Changing a minibinder against a Runella thioesterase

The starting design was a 66-residue minibinder that sat with one strand paired along a strand of its target, a thioesterase from Runella, and with its helix against a target helix. Every complex described here was modeled, and every binding outcome is a prediction drawn from those models.

Target sequence: MEIVKDLIKDYPSYVEIPVQWGDMDAMQHVNNTVYLRYMESSRIRFFSDILRIGFAPDGVGAILAEIRCKYKFPLTYPDTVIVTSRIIPESWDEFSVQIQHLVVSKTYERVAAEGVARIVFYDYLNKQKAAIPDAIKTRLLMP

Starting binder: RSAAAAISIKGYRDADGDKVLYIQFAIDGEFEPPPEDEFDEGAWSRAELERIRREELPYAERLFNR

Predicted complex (target, then binder):
């Protein structure tokens, strides 16, 4: 049985990202902030799938308010990472949701990092927080 | 001009022994007074945290459309 499939089984969305040689720093490991870029790519794919008609309709956008990254296994070139996204159950309020991420090494079949991002929806026209878009609320109701 | 003018960074090692990076961004130009950056020199060097603050964080806000 594929270990990677088991690690990501509870995540409805993921992307595959080849680790680039230039992602590593002088210590020959992927730089810590590059993991955040991997998580961003997955989160954008996840929101694109939810909204279906594009991102940030009506001048409402998503702002990254917080991100926590726990580093469990150093990544190196060559590798490919699977980067997941899901909404954390019961994490949402009127204006925000929390998104959970895994960064999984395909070469080593291990979770390399875990992330939690808090996303706040913001109305740039009126310069205030905005209610979670209906498209996202619909996904919040799906198991 | 960047919406993330105020950024708080904390670096520590959790109970499992794993390094953790925690970053907060201001929204609406105001949040709780940002603490000074915190670091655990046993887990994170000062140079690592300074590099993260200066060189890597500006892109971390690219999730949203304008």
């Amino acid at each position: 049985m594929e270990i990677v499939k088991d690690l990501i089984k509870d995540y409805p969305s993921y992307v595959e990202i080849p680790v680039q040689w230039g992602d590593m720093d002088a210590m020959q490991h992927v730089n810590n902030t590059v993991y955040l870029r991997y998580m961003e790519s997955s989160r954008i794919r996840f929101f694109s799938d939810i909204l279906r008609i594009g991102f940030a309709p009506d001048g409402v956008g998503a702002i990254l308010a917080e991100i926590r990254c726990k580093y469990k296994f150093p990544l190196t070139y060559p590798d490919t990472v699977i980067v997941t996204s899901r909404i954390i159950p019961e994490s949402w309020d009127e204006f925000s949701v929390q998104i959970q991420h895994l960064v999984v090494s395909k070469t080593y079949e291990r979770v390399a990092a875990e992330g939690v991002a808090r996303i706040v929806f913001y109305d740039y026209l009126n310069k205030q927080k905005a209610a979670i878009p209906d498209a996202i609320k619909t996904r919040l109701l799906m198991p | 001009r960047s919406a993330a003018a105020a950024i708080s960074i904390k670096g520590y090692r959790d109970a499992d022994g794993d390094k953790v990076l925690y970053i907060q961004f201001a929204i609406d130009g105001e949040f709780e007074p940002p603490p000074e950056d915190e670091f655990d020199e046993g887990a994170w060097s000062r140079a690592e945290l300074e590099r993260i603050r200066r060189e890597e964080l500006p892109y971390a806000e690219r999730l949203f459309n304008r």

In the binder's second strand, Lys19, Leu21, Ile23 and Phe25 made backbone hydrogen bonds with target Tyr71, Cys69, Ile67 and Ala65, respectively. Binder Asp14, Asp16 and Asp18 formed salt bridges with target Lys70. From the binder's loops, Ile27 and Asp28 met target Tyr122, and Trp44 lay against target Asn32 and Tyr71. Its helix rested on target Thr33 and Arg37. Each trial was compared with the parent, the best design up to that point.

Trial 1. L63I left predicted binding essentially unchanged. This position in the binder's helix only grazed target Glu40, as either leucine or isoleucine. Moving a branch on a hydrophobic side chain apparently mattered little there, and the starting design remained the parent.

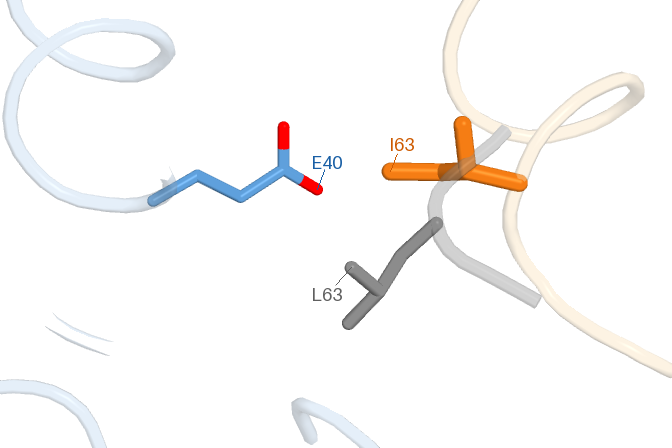
L63I is shown near target Glu40, with the old side chain in gray, the new one in orange and the target residue in blue. Throughout, dashed lines are the polar contacts of just the one model drawn; the description keeps to bonds found in a majority of the models.

Trial 2. F25M made no appreciable difference to predicted binding. Methionine kept the backbone bond to target Ala65 but gave up the ring's packing against Leu64 and Ala65. The binder shifted, bringing its Ile27 against target Lys129 and letting its Glu56 bond to the backbone of target Asn32, though near the like charge of target Asp25. Gains and losses may have canceled, and the change was not kept.

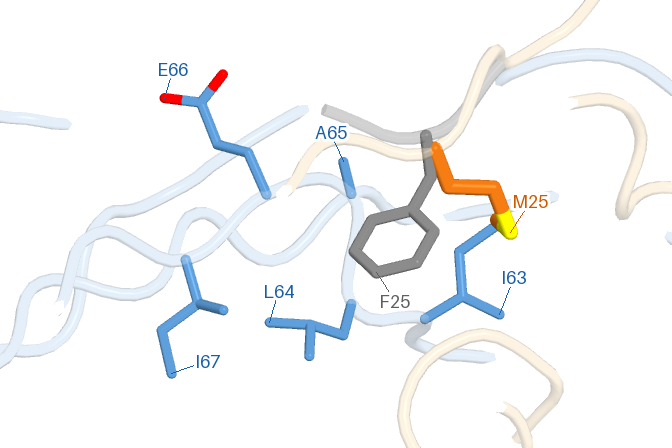
F25M is shown beside the target strand from Ile63 to Ile67.

Trial 3. D16F+D18H+R62K was predicted to diminish binding. Both replaced aspartates had formed salt bridges with target Lys70. Binder Phe16 found no lasting contact, His18 lay against target Lys70 and Lys72 without a salt bridge, and position 62 stayed out of the interface. Binder Asp28 also lost its hold on target Tyr122. Removing negative charge around Lys70 was a likely cost, although the changes were not tested separately. The parent stood.

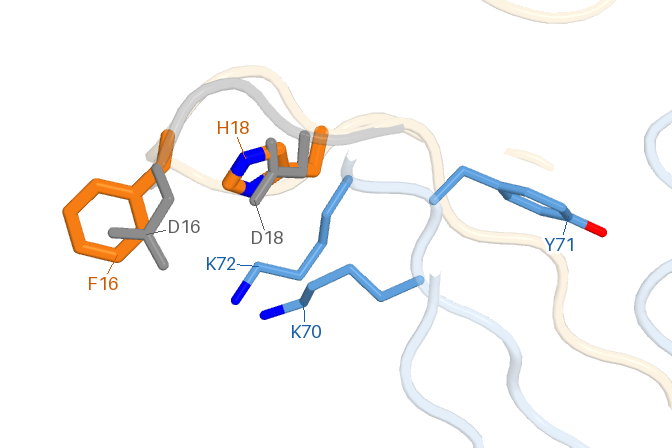
D18H and D16F are shown with target Lys70, Tyr71 and Lys72.

Trial 4. With D16E+I52P+A60Q, the design was expected to be a far weaker binder. In the parent, Asp16 had paired with target Lys70, Ile52 had rested on Thr33, and Ala60 had brushed Glu40. The variant could not be placed reliably, so its contacts were unknown. Proline lacks the backbone hydrogen that a helix needs, making I52P a plausible but unproven cause. All three changes were dropped.

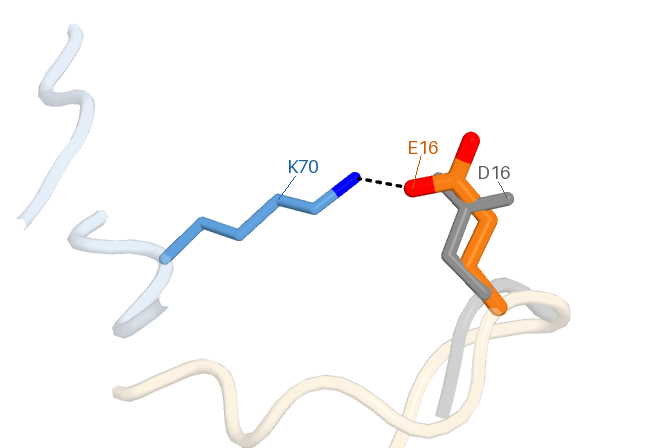
D16E is shown with target Lys70.

Trial 5. W44R sharply reduced predicted binding. The tryptophan had lain against target Asn32 and Tyr71, whereas arginine made no stable contact, and binder Glu56 also stopped packing against target Thr33. A flexible, charged side chain seemed a poor substitute for a broad aromatic face on this patch. Trp44 stayed.

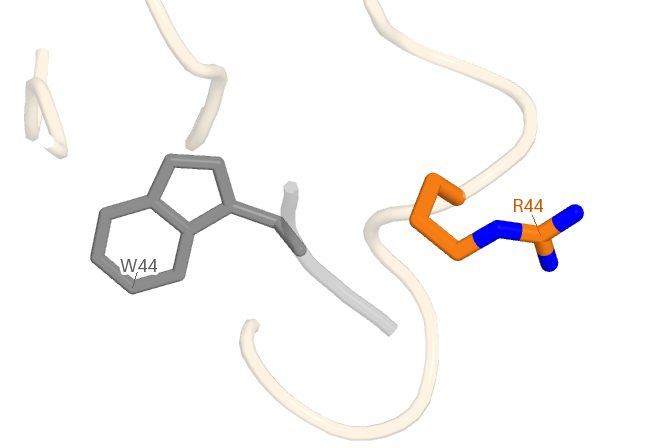
W44R is shown with no target residue close enough to be drawn.

Trial 6. E32D was predicted to boost binding. The glutamate in this binder loop had no regular partner, but aspartate formed a salt bridge with target Lys129 and a hydrogen bond from its backbone to target Arg118. In the binder's helix, Glu55 gained a hydrogen bond to target Thr33, and Tyr59 settled against target Glu40. Because the charge was the same, the benefit probably came from how the shorter side chain fitted the loop. This design became the parent.

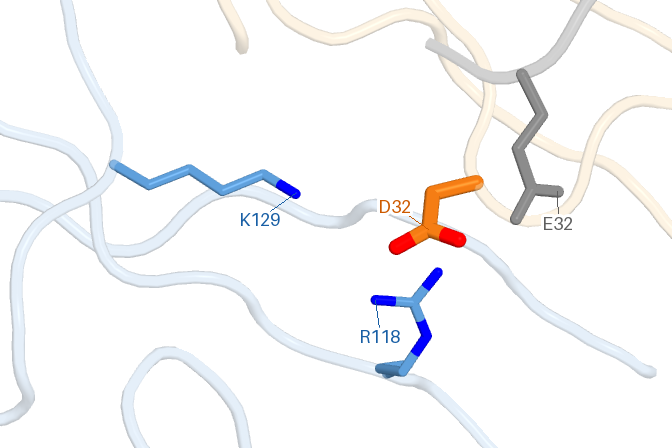
E32D is shown with target Arg118 and Lys129.

Trial 7. L21Y+Q24R+I27T greatly reduced predicted binding and was discarded. Binder Leu21 had paired with target Cys69, Gln24 had skimmed Ala65 and Glu66, and Ile27 had packed against Val120 and Tyr122. No dependable arrangement emerged for the variant. Extra bulk at position 21 or a smaller, more polar residue at 27 could have hurt, but the contacts could not settle the cause.

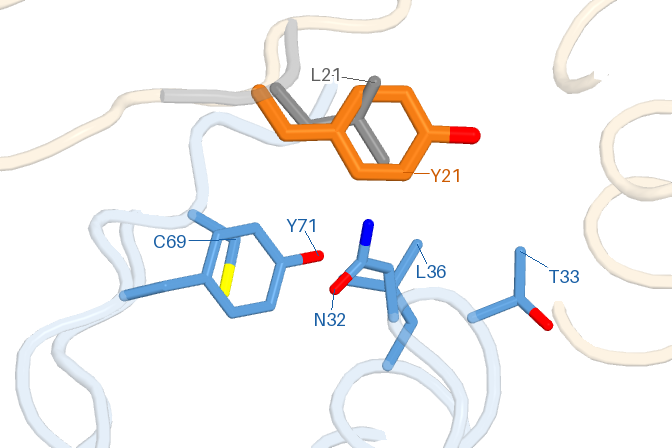
L21Y is shown among target Asn32, Thr33, Leu36, Cys69 and Tyr71.

Trial 8. After E56Q, predicted binding was about the same. The glutamate had packed against target Thr33 and formed a salt bridge with Arg37, while neutral glutamine only grazed target Leu36. Binder Ile27 and Asp28 also lost contact with target Val120 and Tyr122, respectively. The contacts did not explain why these losses cost so little. The parent kept Glu56.

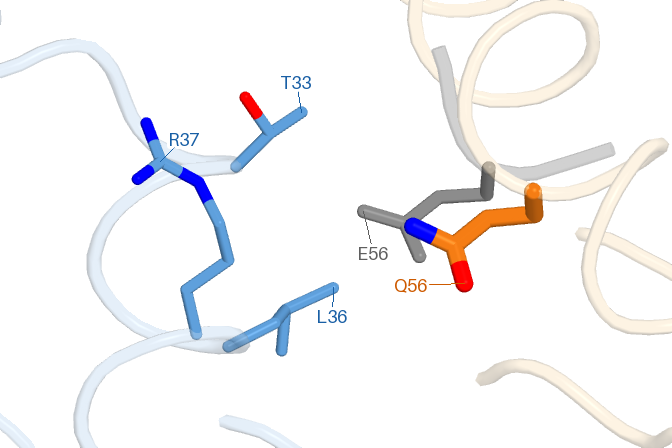
E56Q is shown with target Thr33, Leu36 and Arg37.

Trial 9. Y12F+D14T+E55D gave a design expected to be a weaker binder. Phe12 lost the tyrosine's faint contact with target Arg68. Thr14 still lay against target Lys70 but could not pair with its charge, and the salt bridges from binder Asp16 and Asp18 disappeared too. Asp55, shorter than glutamate, no longer reached target Thr33. These losses probably outweighed new contacts with target Glu66 and Arg68, though no single change could be blamed. None was kept.

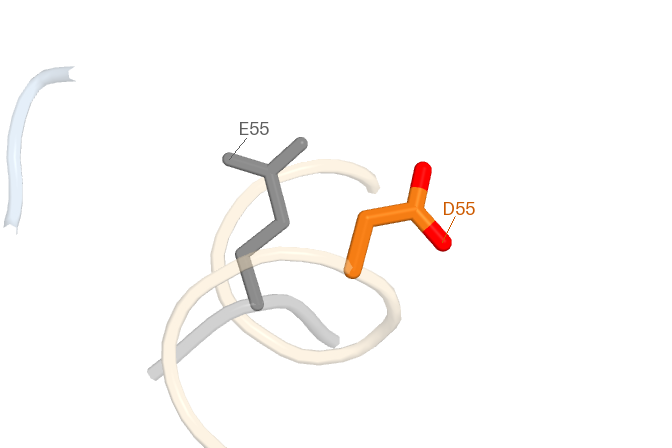
E55D is shown with no target residue near enough to appear.

Trial 10. Q24R+F25H+E56D reduced predicted binding. Arg24 packed against target Glu66, but His25 lost the phenylalanine's contact with target Leu64, and Asp56 stayed on target Thr33 without bridging to Arg37. The binder shifted, and its Asp32 parted from target Lys129. Losing the Leu64 contact or the Arg37 bridge had been tolerated in trials 2 and 8, so the combination or the shift may have mattered more. The parent was retained.

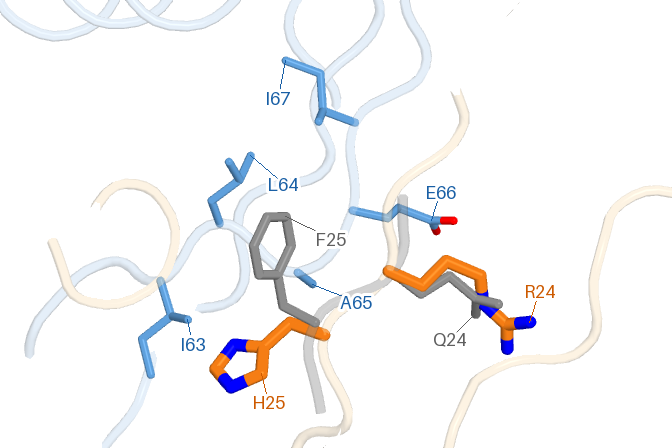
F25H and Q24R are shown along target Ile63 through Ile67.

Trial 11. With F25Y, the design was expected to be a stronger binder. Tyrosine preserved the backbone bond to target Ala65 and the packing against Leu64 and Ala65, and extended that packing to Glu66 and Ile67. The added hydroxyl had no identified hydrogen bond, so broader coverage of the target strand was the likelier explanation. The new parent carried E32D+F25Y.

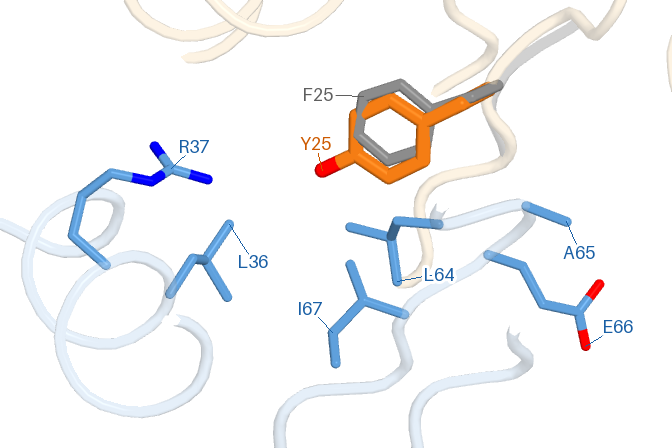
F25Y is shown with target Leu36, Arg37 and Leu64 through Ile67.

Trial 12. I23H was predicted to diminish binding severely. Isoleucine had both paired with the backbone of target Ile67 and packed against that residue, while the histidine variant could not be positioned with confidence. A polar ring probably fitted badly where a branched hydrocarbon had met a hydrophobic neighbor in the middle of the strand pairing. Ile23 stayed.

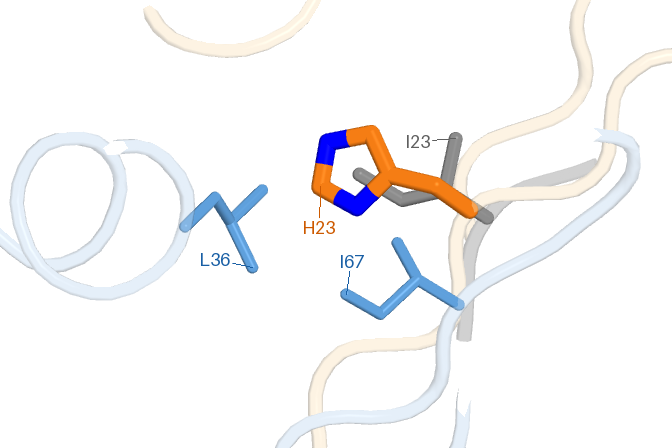
I23H is shown with target Leu36 and Ile67.

Trial 13. For Y22D+Y25F+D32E, predicted binding was much reduced. Binder Tyr22 had hydrogen bonded to target Glu66; aspartate instead put a like charge beside it, despite gaining a salt bridge with target Arg68. The other changes reversed the earlier gains, as Phe25 lost packing against target Glu66 and Ile67, and Glu32 lost the bridge to Lys129. Repulsion may have added to those reversals, but its share was unknown. The parent was unchanged.

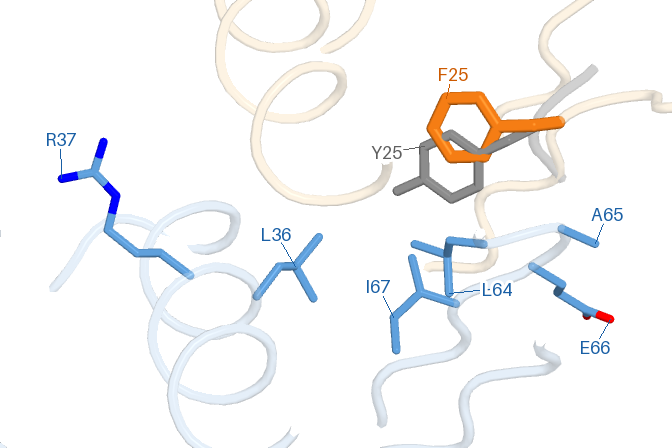
Y25F is shown with target Leu36, Arg37 and Leu64 through Ile67.

Trial 14. D14E+I23L+P35Y was expected to make a far weaker binder and was set aside. Binder Asp14 had bridged to target Lys70, Ile23 had packed against Ile67, and Pro35 had made no lasting contact. The variant had no trustworthy placement. Trial 12 suggested that position 23 was sensitive, but a longer acid at 14 or the loss of a loop-stiffening proline could also have been responsible.

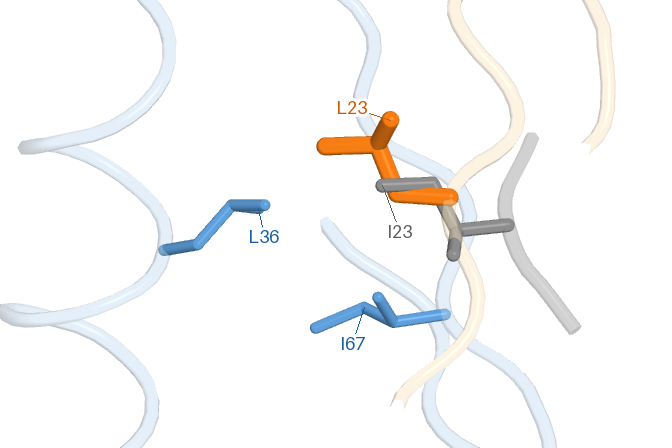
I23L is shown with target Leu36 and Ile67.

Trial 15. I9V+E38L+L63Q improved predicted binding. Position 9 remained out of contact, and Leu38 only brushed target Arg68, where glutamate had had no partner. Binder Leu63 had by now been packing against target Leu64. Glutamine kept that contact, added target Ile63, hydrogen bonded to the backbone of Leu64, and bonded through its own backbone to target Tyr124. Its amide offered a bond that neither leucine nor isoleucine could, making L63Q the likeliest contributor, although it was not isolated. All three changes entered the parent.

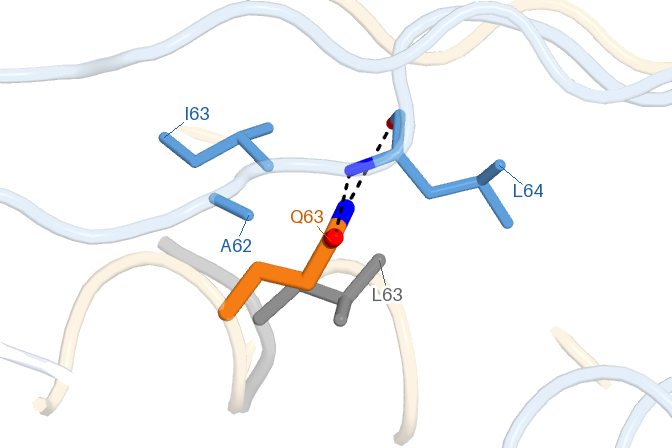
L63Q is shown with target Ala62, Ile63 and Leu64.

Trial 16. Y25P was predicted to diminish binding greatly. Proline made only glancing contact with target Ala65, losing both the backbone bond and the tyrosine's broad packing. The binder shifted, and although its helix found new contacts, its Ile23 no longer packed against target Ile67. Methionine had lost packing here without penalty while keeping the backbone bond, so disrupted strand pairing was the probable cause. Tyr25 stayed.

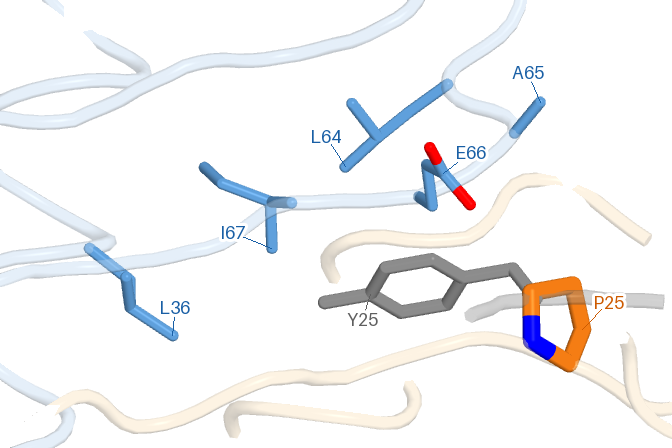
Y25P is shown with target Leu36 and Leu64 through Ile67.

The best design came from trial 15 and carried I9V+F25Y+E32D+E38L+L63Q. It was expected to be a far stronger binder than the starting design, and its interface was modeled with confidence.

Final binder: RSAAAAISVKGYRDADGDKVLYIQYAIDGEFDPPPEDLFDEGAWSRAELERIRREELPYAERQFNR

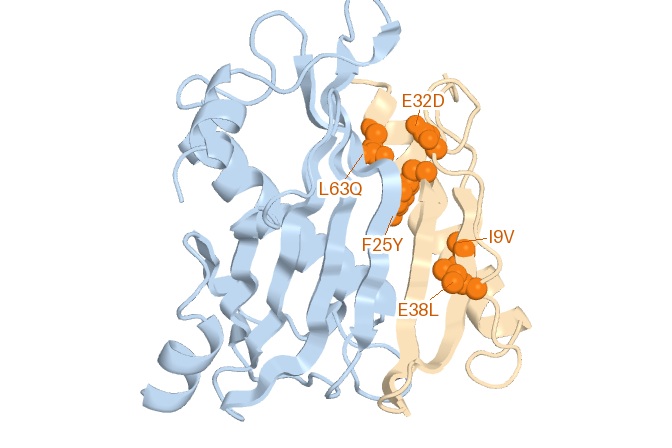
The whole final complex is shown with the target in pale blue, the binder in pale orange and the side chains that differ from the start as orange spheres.

For this target, the predictions favored a binder strand paired through positions 19, 21, 23 and 25, with hydrophobic isoleucine at 23 against target Ile67 and tyrosine at 25 covering Leu64 through Ile67. In the loops, they favored a large aromatic, tryptophan, at 44 and a short acid, aspartate, at 32 near target Lys129. With less certainty, because the changes came in groups, they favored aspartates at 14, 16 and 18 around target Lys70, tyrosine at 22 beside Glu66, a hydrophobic residue at 27 against Val120 and Tyr122, glutamate at 55 reaching Thr33, and glutamine at 63 bonding to the backbone of Leu64. They weighed most clearly against proline at 25, histidine at 23 and arginine at 44, and more tentatively against proline in the helix, an acid facing target Glu66, and the removal of negative charge around target Lys70.